# Designing a minibinder against FliW

The starting design was a 92-residue minibinder against the flagellar assembly factor FliW from Desulfoluna. All structures and binding outcomes here were computed, and none was measured experimentally.

Target sequence: MIIPTRQFGSVDIEEEKIVSMPKGMPGFPGKEKFILLSHEEIDPILSFQSVDDPDLAFALMDPFLFMPDYAIDLDAAVRDMAWDVEKPEEIFLYSIINASSDRPEEITANLAGPLLVHTGINEAVQLVITDERYSHKHQIFAAEEAQAEG

Starting design: EKPSKVRVFFFDRRNKSQLRFAEEMAEFLEENGVDKDVIEMIKDLIELMANSDNPEDFDELFREVIRIIYENGARDVYEEFLRKFFERLFRR

Co-folded model of the target and the binder:
Amino acid sequence: MIIPTRQFGSVDIEEEKIVSMPKGMPGFPGKEKFILLSHEEIDPILSFQSVDDPDLAFALMDPFLFMPDYAIDLDAAVRDMAWDVEKPEEIFLYSIINASSDRPEEITANLAGPLLVHTGINEAVQLVITDERYSHKHQIFAAEEAQAEG
Amino acid sequence: EKPSKVRVFFFDRRNKSQLRFAEEMAEFLEENGVDKDVIEMIKDLIELMANSDNPEDFDELFREVIRIIYENGARDVYEEFLRKFFERLFRR
């Protein structure tokens, strides 16, 4: 099927790859169908695109690429979703990136609200992490390095 | 015309993409003066990633590569590498 997207224009997608969010996306009521899009020039950054809203997409990145000690309890989330996980490689964790500015100090990751994806059934859930260590606006890049020559 | 490189993401290709990322990152670090002992440790782990049949071992090896970068003084050069992907995100 073909869907319109603001970022990429019309994109041809496989309906069986649509990711459902049965608990919804917090802050976006009624947005329950998404597709993961990749582009080789910005890999490892993914676009989590609403199937129903061309203007709604989230930038995703594996949090271990910038915070290797990031640790959350995934077992609780699997139980809450009543997911059947046959293999650990069916579960993937992404942070939602705020990249609305090209200034490095304004690029942040939501470590308090990561996205968990079950690829065996194409379902996702946004978690709520109440650990004080994990900010919803974690700066990926150190701000003082923006003044260095390189 | 829109770039024809936009694709639905396939998780069965994820490890190949992460391996390519790690290999390119290691080259960038080496070219930009990161300590040779750090580069050697990273390249050894990347070789183990490339030969790994077990996805859990692959992910743990990859996390260890990133941890070594952050713990051994290579963070600034690595962040310069990582920033390039965000720069491409804003380029149309």

The binder's N-terminal loop lay along a target strand, with Arg7 and Phe9 making backbone hydrogen bonds to the target's Ser38 and Leu36. Helix 3 rested against the target's Phe64 to Pro68, while helix 4 covered a largely nonpolar surface including the target's Ile42, Ile45, Met61 and Phe141. Each trial altered the incumbent, the best design so far.

## Trial 1

Changing arginine 7 to valine and phenylalanine 9 to leucine was expected to reduce affinity sharply. Both backbone pairings survived, but Leu9 no longer packed against the target's Ser38, and the binder's Phe11 lost the target's Tyr94 and Val117. A smaller side chain may have seated the loop less well. Neither substitution was kept.

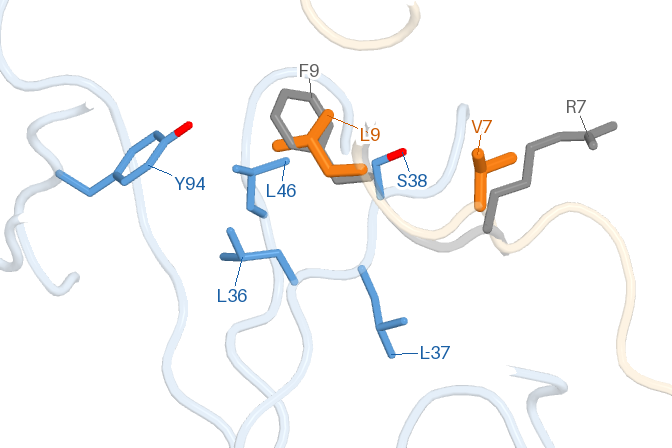
Phenylalanine 9 to leucine and arginine 7 to valine near the target's Leu36, Ser38 and Leu46, with old side chains gray, new ones orange and target residues blue. Dashes in these pictures mark polar contacts in a single prediction; the discussion ignores those that don't recur across predictions.

## Trial 2

Tyrosine 70 to phenylalanine, with glutamate 79 to tyrosine, was expected to enhance affinity. Phe70 still packed against the target's Phe66 and Pro68 but, lacking a hydroxyl, gave up the hydrogen bond to the Phe66 backbone. Tyr79 supplied that bond instead and packed against the target's Phe66 and Phe141, a greasy patch probably better suited to a ring than a carboxylate. Both substitutions entered the incumbent.

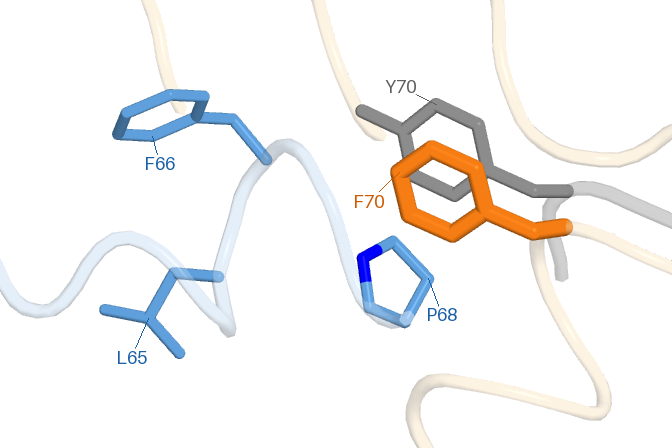
Tyrosine 70 to phenylalanine beside the target's Leu65, Phe66 and Pro68.

## Trial 3

Phenylalanine 9 to leucine and phenylalanine 21 to tryptophan together lowered the expected affinity. Leu9 again missed the target's Ser38, while Trp21, despite its larger ring, touched the target's Pro44 without reaching Leu65. Either could have been responsible, and the incumbent stood.

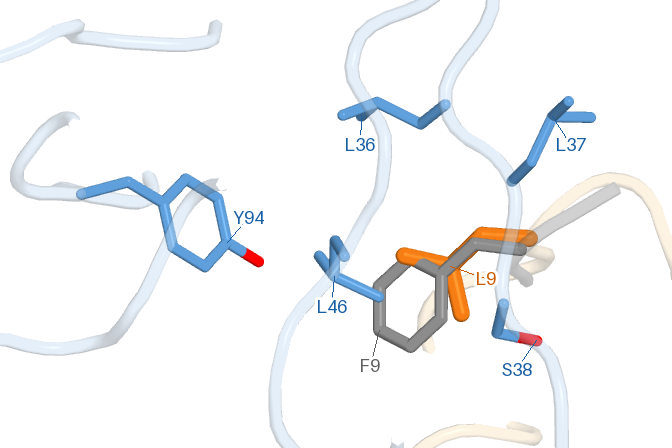
Phenylalanine 9 to leucine near the target's Leu36, Ser38 and Leu46.

## Trial 4

Phenylalanine 9 to valine, with tyrosine 79 to alanine, was expected to reduce affinity greatly. Val9 retained the old contacts and added the target's Leu37. The more visible loss was at Ala79, which could not bond to the target's Phe66 and only grazed Phe141. The pair was discarded.

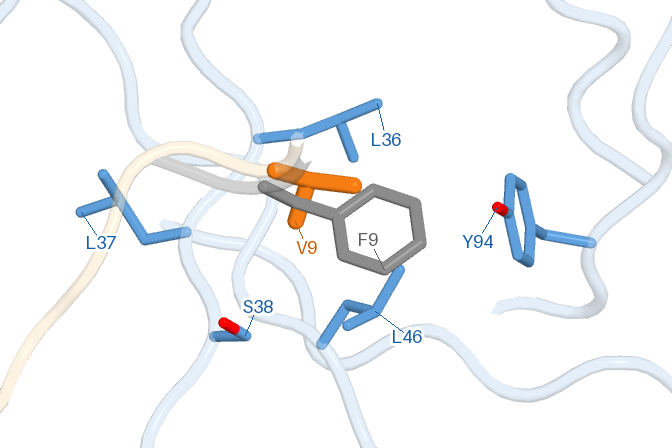
Phenylalanine 9 to valine among the target's Leu36, Leu37, Ser38 and Leu46.

## Trial 5

Lysine 5 to tyrosine and arginine 7 to methionine left expected affinity about the same. Old and new side chains at position 5 merely brushed the target's Ser38 to Glu40. Met7 preserved the pairing with the target's Ser38, as suits a bond made through the backbone. The incumbent remained.

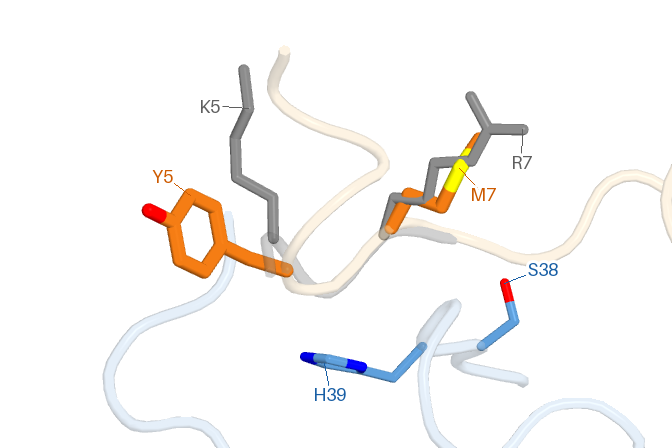
Lysine 5 to tyrosine and arginine 7 to methionine beside the target's Ser38 and His39.

## Trial 6

With valine 6 changed to alanine and proline 55 to isoleucine, predicted affinity fell. Ala6 still touched the target's Phe8 but lost Val11 and Leu37, probably leaving a nonpolar hollow underfilled. Ile55 gained contact with the target's Glu89, a charged partner with little to offer a hydrocarbon. Neither was retained.

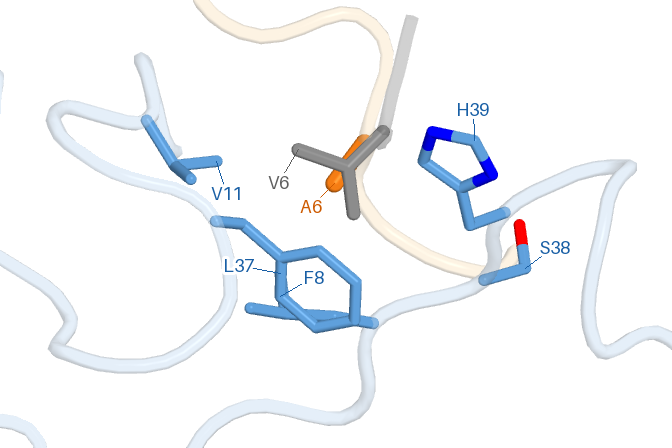
Valine 6 to alanine near the target's Phe8, Val11 and Leu37.

## Trial 7

Phenylalanine 90 to asparagine and arginine 92 to phenylalanine were together expected to enhance affinity. Phe90 had lain against the target's polar Ser100, Ser101 and Asp102, which Asn90 only skimmed. The binder's Arg92 had made no lasting contact, whereas its replacement packed against the target's Gln7, Phe8, His39 and Ile42. Moving the ring to a more hydrophobic site plausibly helped, although the substitutions were not tested separately. Both were carried forward.

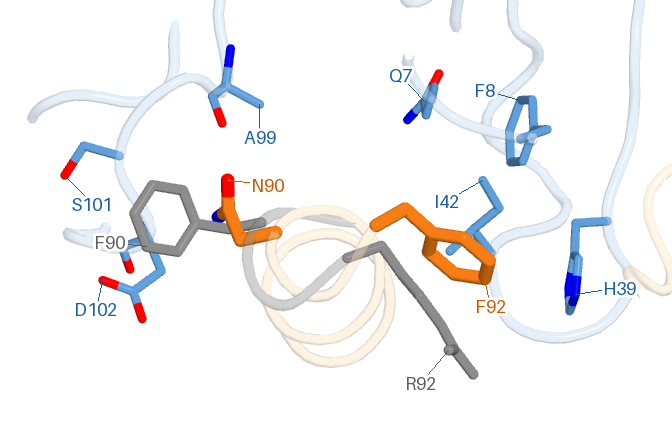
Phenylalanine 90 to asparagine and arginine 92 to phenylalanine, with the target's Gln7, Phe8, His39, Ile42, Ser101 and Asp102.

## Trial 8

Phenylalanine 9 to tyrosine, with phenylalanine 85 to isoleucine, made little difference to expected affinity. Tyr9 reproduced the old contacts with the target's Leu36, Ser38 and Leu46. Ile85 lost the target's Asp43 and Pro44 but held Ile42 and Ile45, perhaps the more important partners. The incumbent was unchanged.

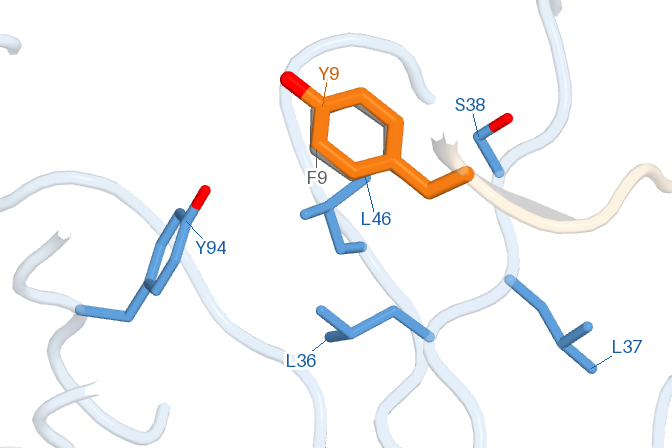
Phenylalanine 9 to tyrosine near the target's Leu36, Ser38 and Leu46.

## Trial 9

Expected affinity held roughly steady with valine 8 changed to histidine and glutamate 56 to leucine. His8 kept valine's packing and added hydrogen bonds to the backbone of the target's Asp12 and Glu14. Leu56 removed a like-charge approach to the target's Glu89. These apparent gains did not explain the flat result, and neither substitution was adopted.

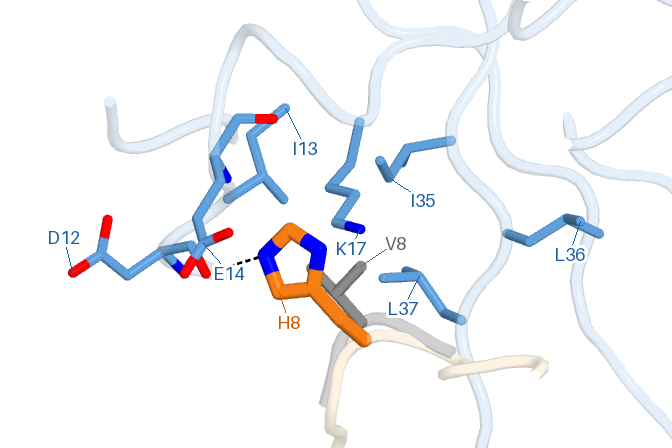
Valine 8 to histidine beside the target's Asp12, Ile13, Glu14, Lys17 and Ile35.

## Trial 10

Leucine 82 to phenylalanine and leucine 89 to methionine were expected to reduce affinity. Phe82 added contacts with the target's Leu65 and Phe66, and Met89 with its Ala59 and Ala99. However, the binder's Tyr79 lost its hydrogen bond to the target's Phe66. The larger ring at 82 may have crowded that corner, and both leucines stayed.

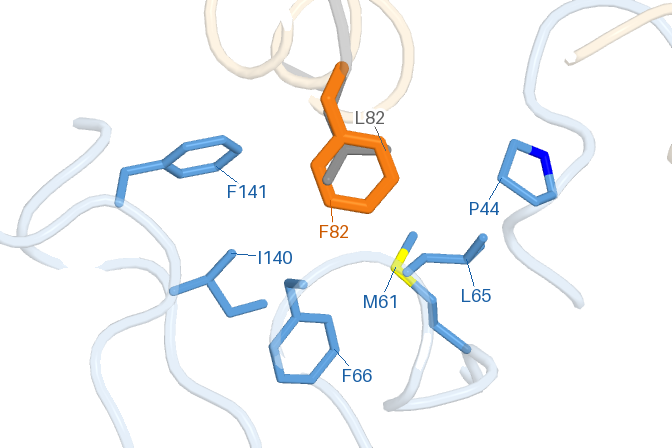
Leucine 82 to phenylalanine among the target's Met61, Leu65, Phe66 and Phe141.

## Trial 11

Phenylalanine 62 to methionine, with leucine 89 to phenylalanine, left predicted affinity essentially level. Met62 loosened contact with the target's Leu65, while Phe89 additionally reached the target's Gln7, Ala59 and Ala99. The hydrogen bond from the binder's Tyr79 vanished here too, so its loss alone need not lower predicted affinity. The incumbent stood.

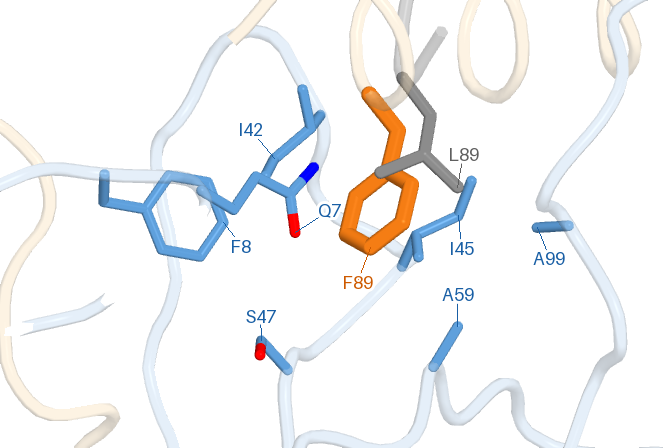
Leucine 89 to phenylalanine near the target's Gln7, Ile42, Ile45, Ala59 and Ala99.

## Trial 12

Valine 6 to isoleucine and phenylalanine 10 to leucine brought no clear change in expected affinity. Ile6 kept the target's Phe8 and Leu37, trading Val11 for Ser38 and His39, so a branched hydrocarbon still seemed to fit. Leu10 made only glancing contact with the target's Lys17, where the ring had packed. Neither was kept.

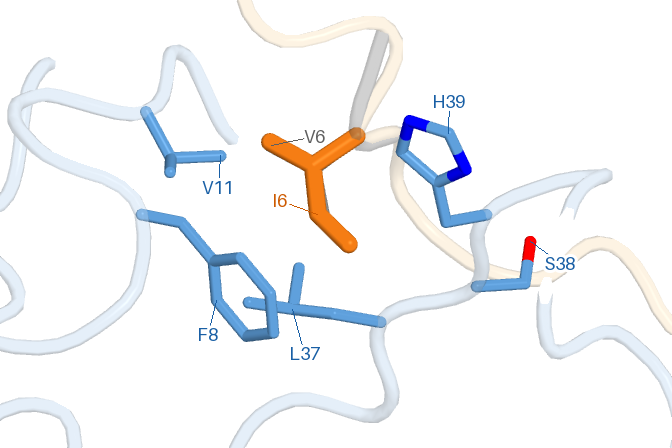
Valine 6 to isoleucine with the target's Phe8, Val11, Leu37, Ser38 and His39.

## Trial 13

Changing arginine 75 to lysine and phenylalanine 85 to histidine was expected to reduce affinity. Position 75 hardly engaged the target in either form. His85 gained a hydrogen bond to the backbone of the target's Asp43 but lost Pro44 and Ile45. Since isoleucine had been tolerated here, nonpolar packing against the target's Ile45 probably mattered more than a ring. The pair was dropped.

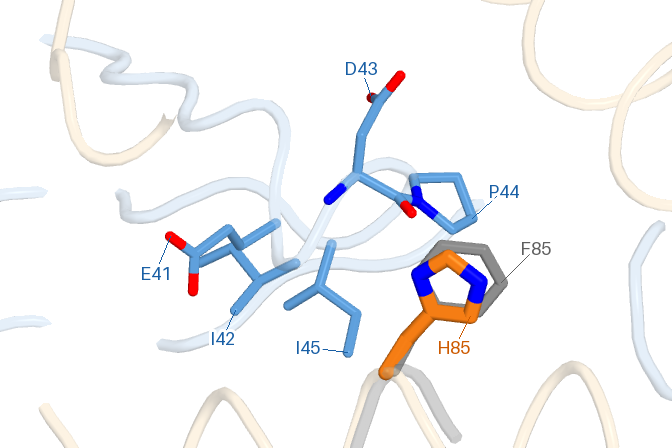
Phenylalanine 85 to histidine beside the target's Ile42, Asp43, Pro44 and Ile45.

## Trial 14

Serine 17 to phenylalanine, with phenylalanine 70 to valine, caused a large drop in expected affinity. Ser17 had hydrogen-bonded to the target's Asp43, whereas Phe17 placed a nonpolar ring against that charged residue. Val70 lost the target's Phe66 and Pro68 altogether. Both changes looked costly, and neither was retained.

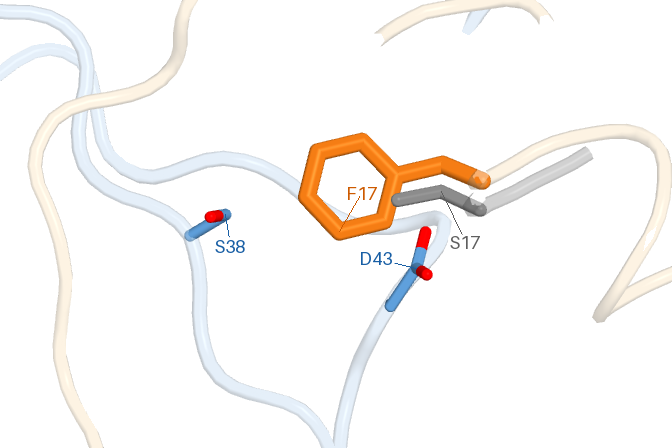
Serine 17 to phenylalanine near the target's Ser38 and Asp43.

## Trial 15

Arginine 83 to alanine and phenylalanine 92 to leucine scarcely moved the expected affinity. Ala83 lost the target's Pro104 but kept Phe141. Leu92 gave up the target's Gln7 and Phe8 while holding His39 and Ile42, suggesting that a smaller hydrophobic side chain could serve at the terminus. The incumbent remained.

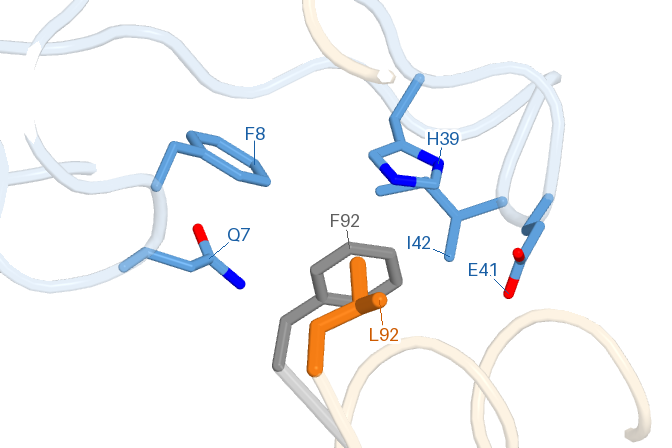
Phenylalanine 92 to leucine with the target's Gln7, Phe8, His39 and Ile42.

## Trial 16

Phenylalanine 9 to valine and phenylalanine 70 to leucine were expected to reduce affinity steeply. Val9 again kept its contacts, so these did not reveal any cost of losing that ring. Leu70 touched the target's Pro68 but lost Phe66, as valine had, suggesting that this site preferred an aromatic side chain. Both were discarded.

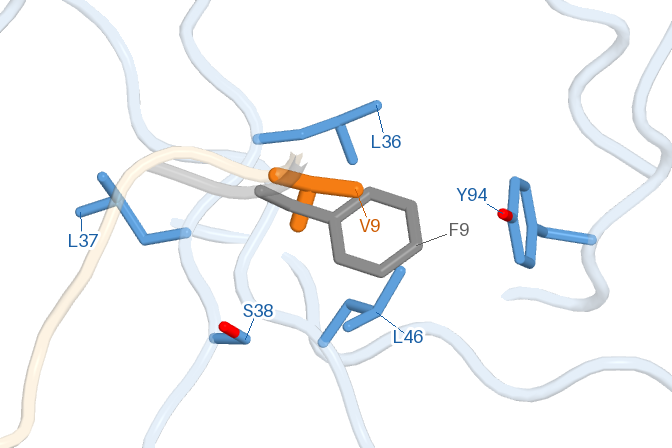
Phenylalanine 9 to valine near the target's Leu36, Leu37, Ser38 and Leu46.

## The resulting design

The best design was that of trial 7, combining tyrosine 70 to phenylalanine, glutamate 79 to tyrosine, phenylalanine 90 to asparagine and arginine 92 to phenylalanine. Its interface was modelled with confidence, and its predicted affinity was far better than at the start.

Final design: EKPSKVRVFFFDRRNKSQLRFAEEMAEFLEENGVDKDVIEMIKDLIELMANSDNPEDFDELFREVIRIIFENGARDVYYEFLRKFFERLNRF

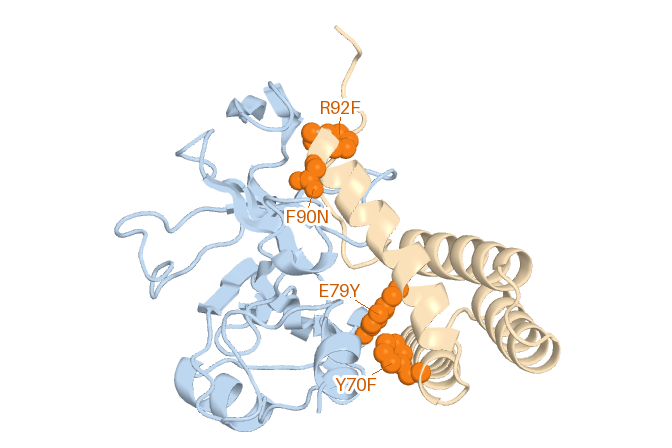
The whole final complex, with the target pale blue, the binder pale orange and side chains that differ from the start as orange spheres.

## What FliW wants from a binder

Because substitutions came in pairs, preferences at single positions remain inferences. Along the target's Leu36 to Ser38, the predictions favored backbone pairing, with valine or isoleucine at binder position 6 and phenylalanine or tyrosine at 9. Around the target's Phe66, Pro68 and Phe141, they favored the binder's Phe70 and Tyr79, with leucine at 82.

Near the target's Ile42 and Ile45, the predictions favored nonpolar side chains at binder positions 85, 89 and 92, with polar Asn90 nearby and Ser17 facing the target's Asp43. The binder's Phe11 and Phe86 also packed broadly but were never varied.

The predictions argued against aliphatic replacements at binder positions 9 and 70, alanine at 6 or 79, histidine at 85, and phenylalanine at 17 or 82. Extra contacts alone did not ensure better predicted affinity.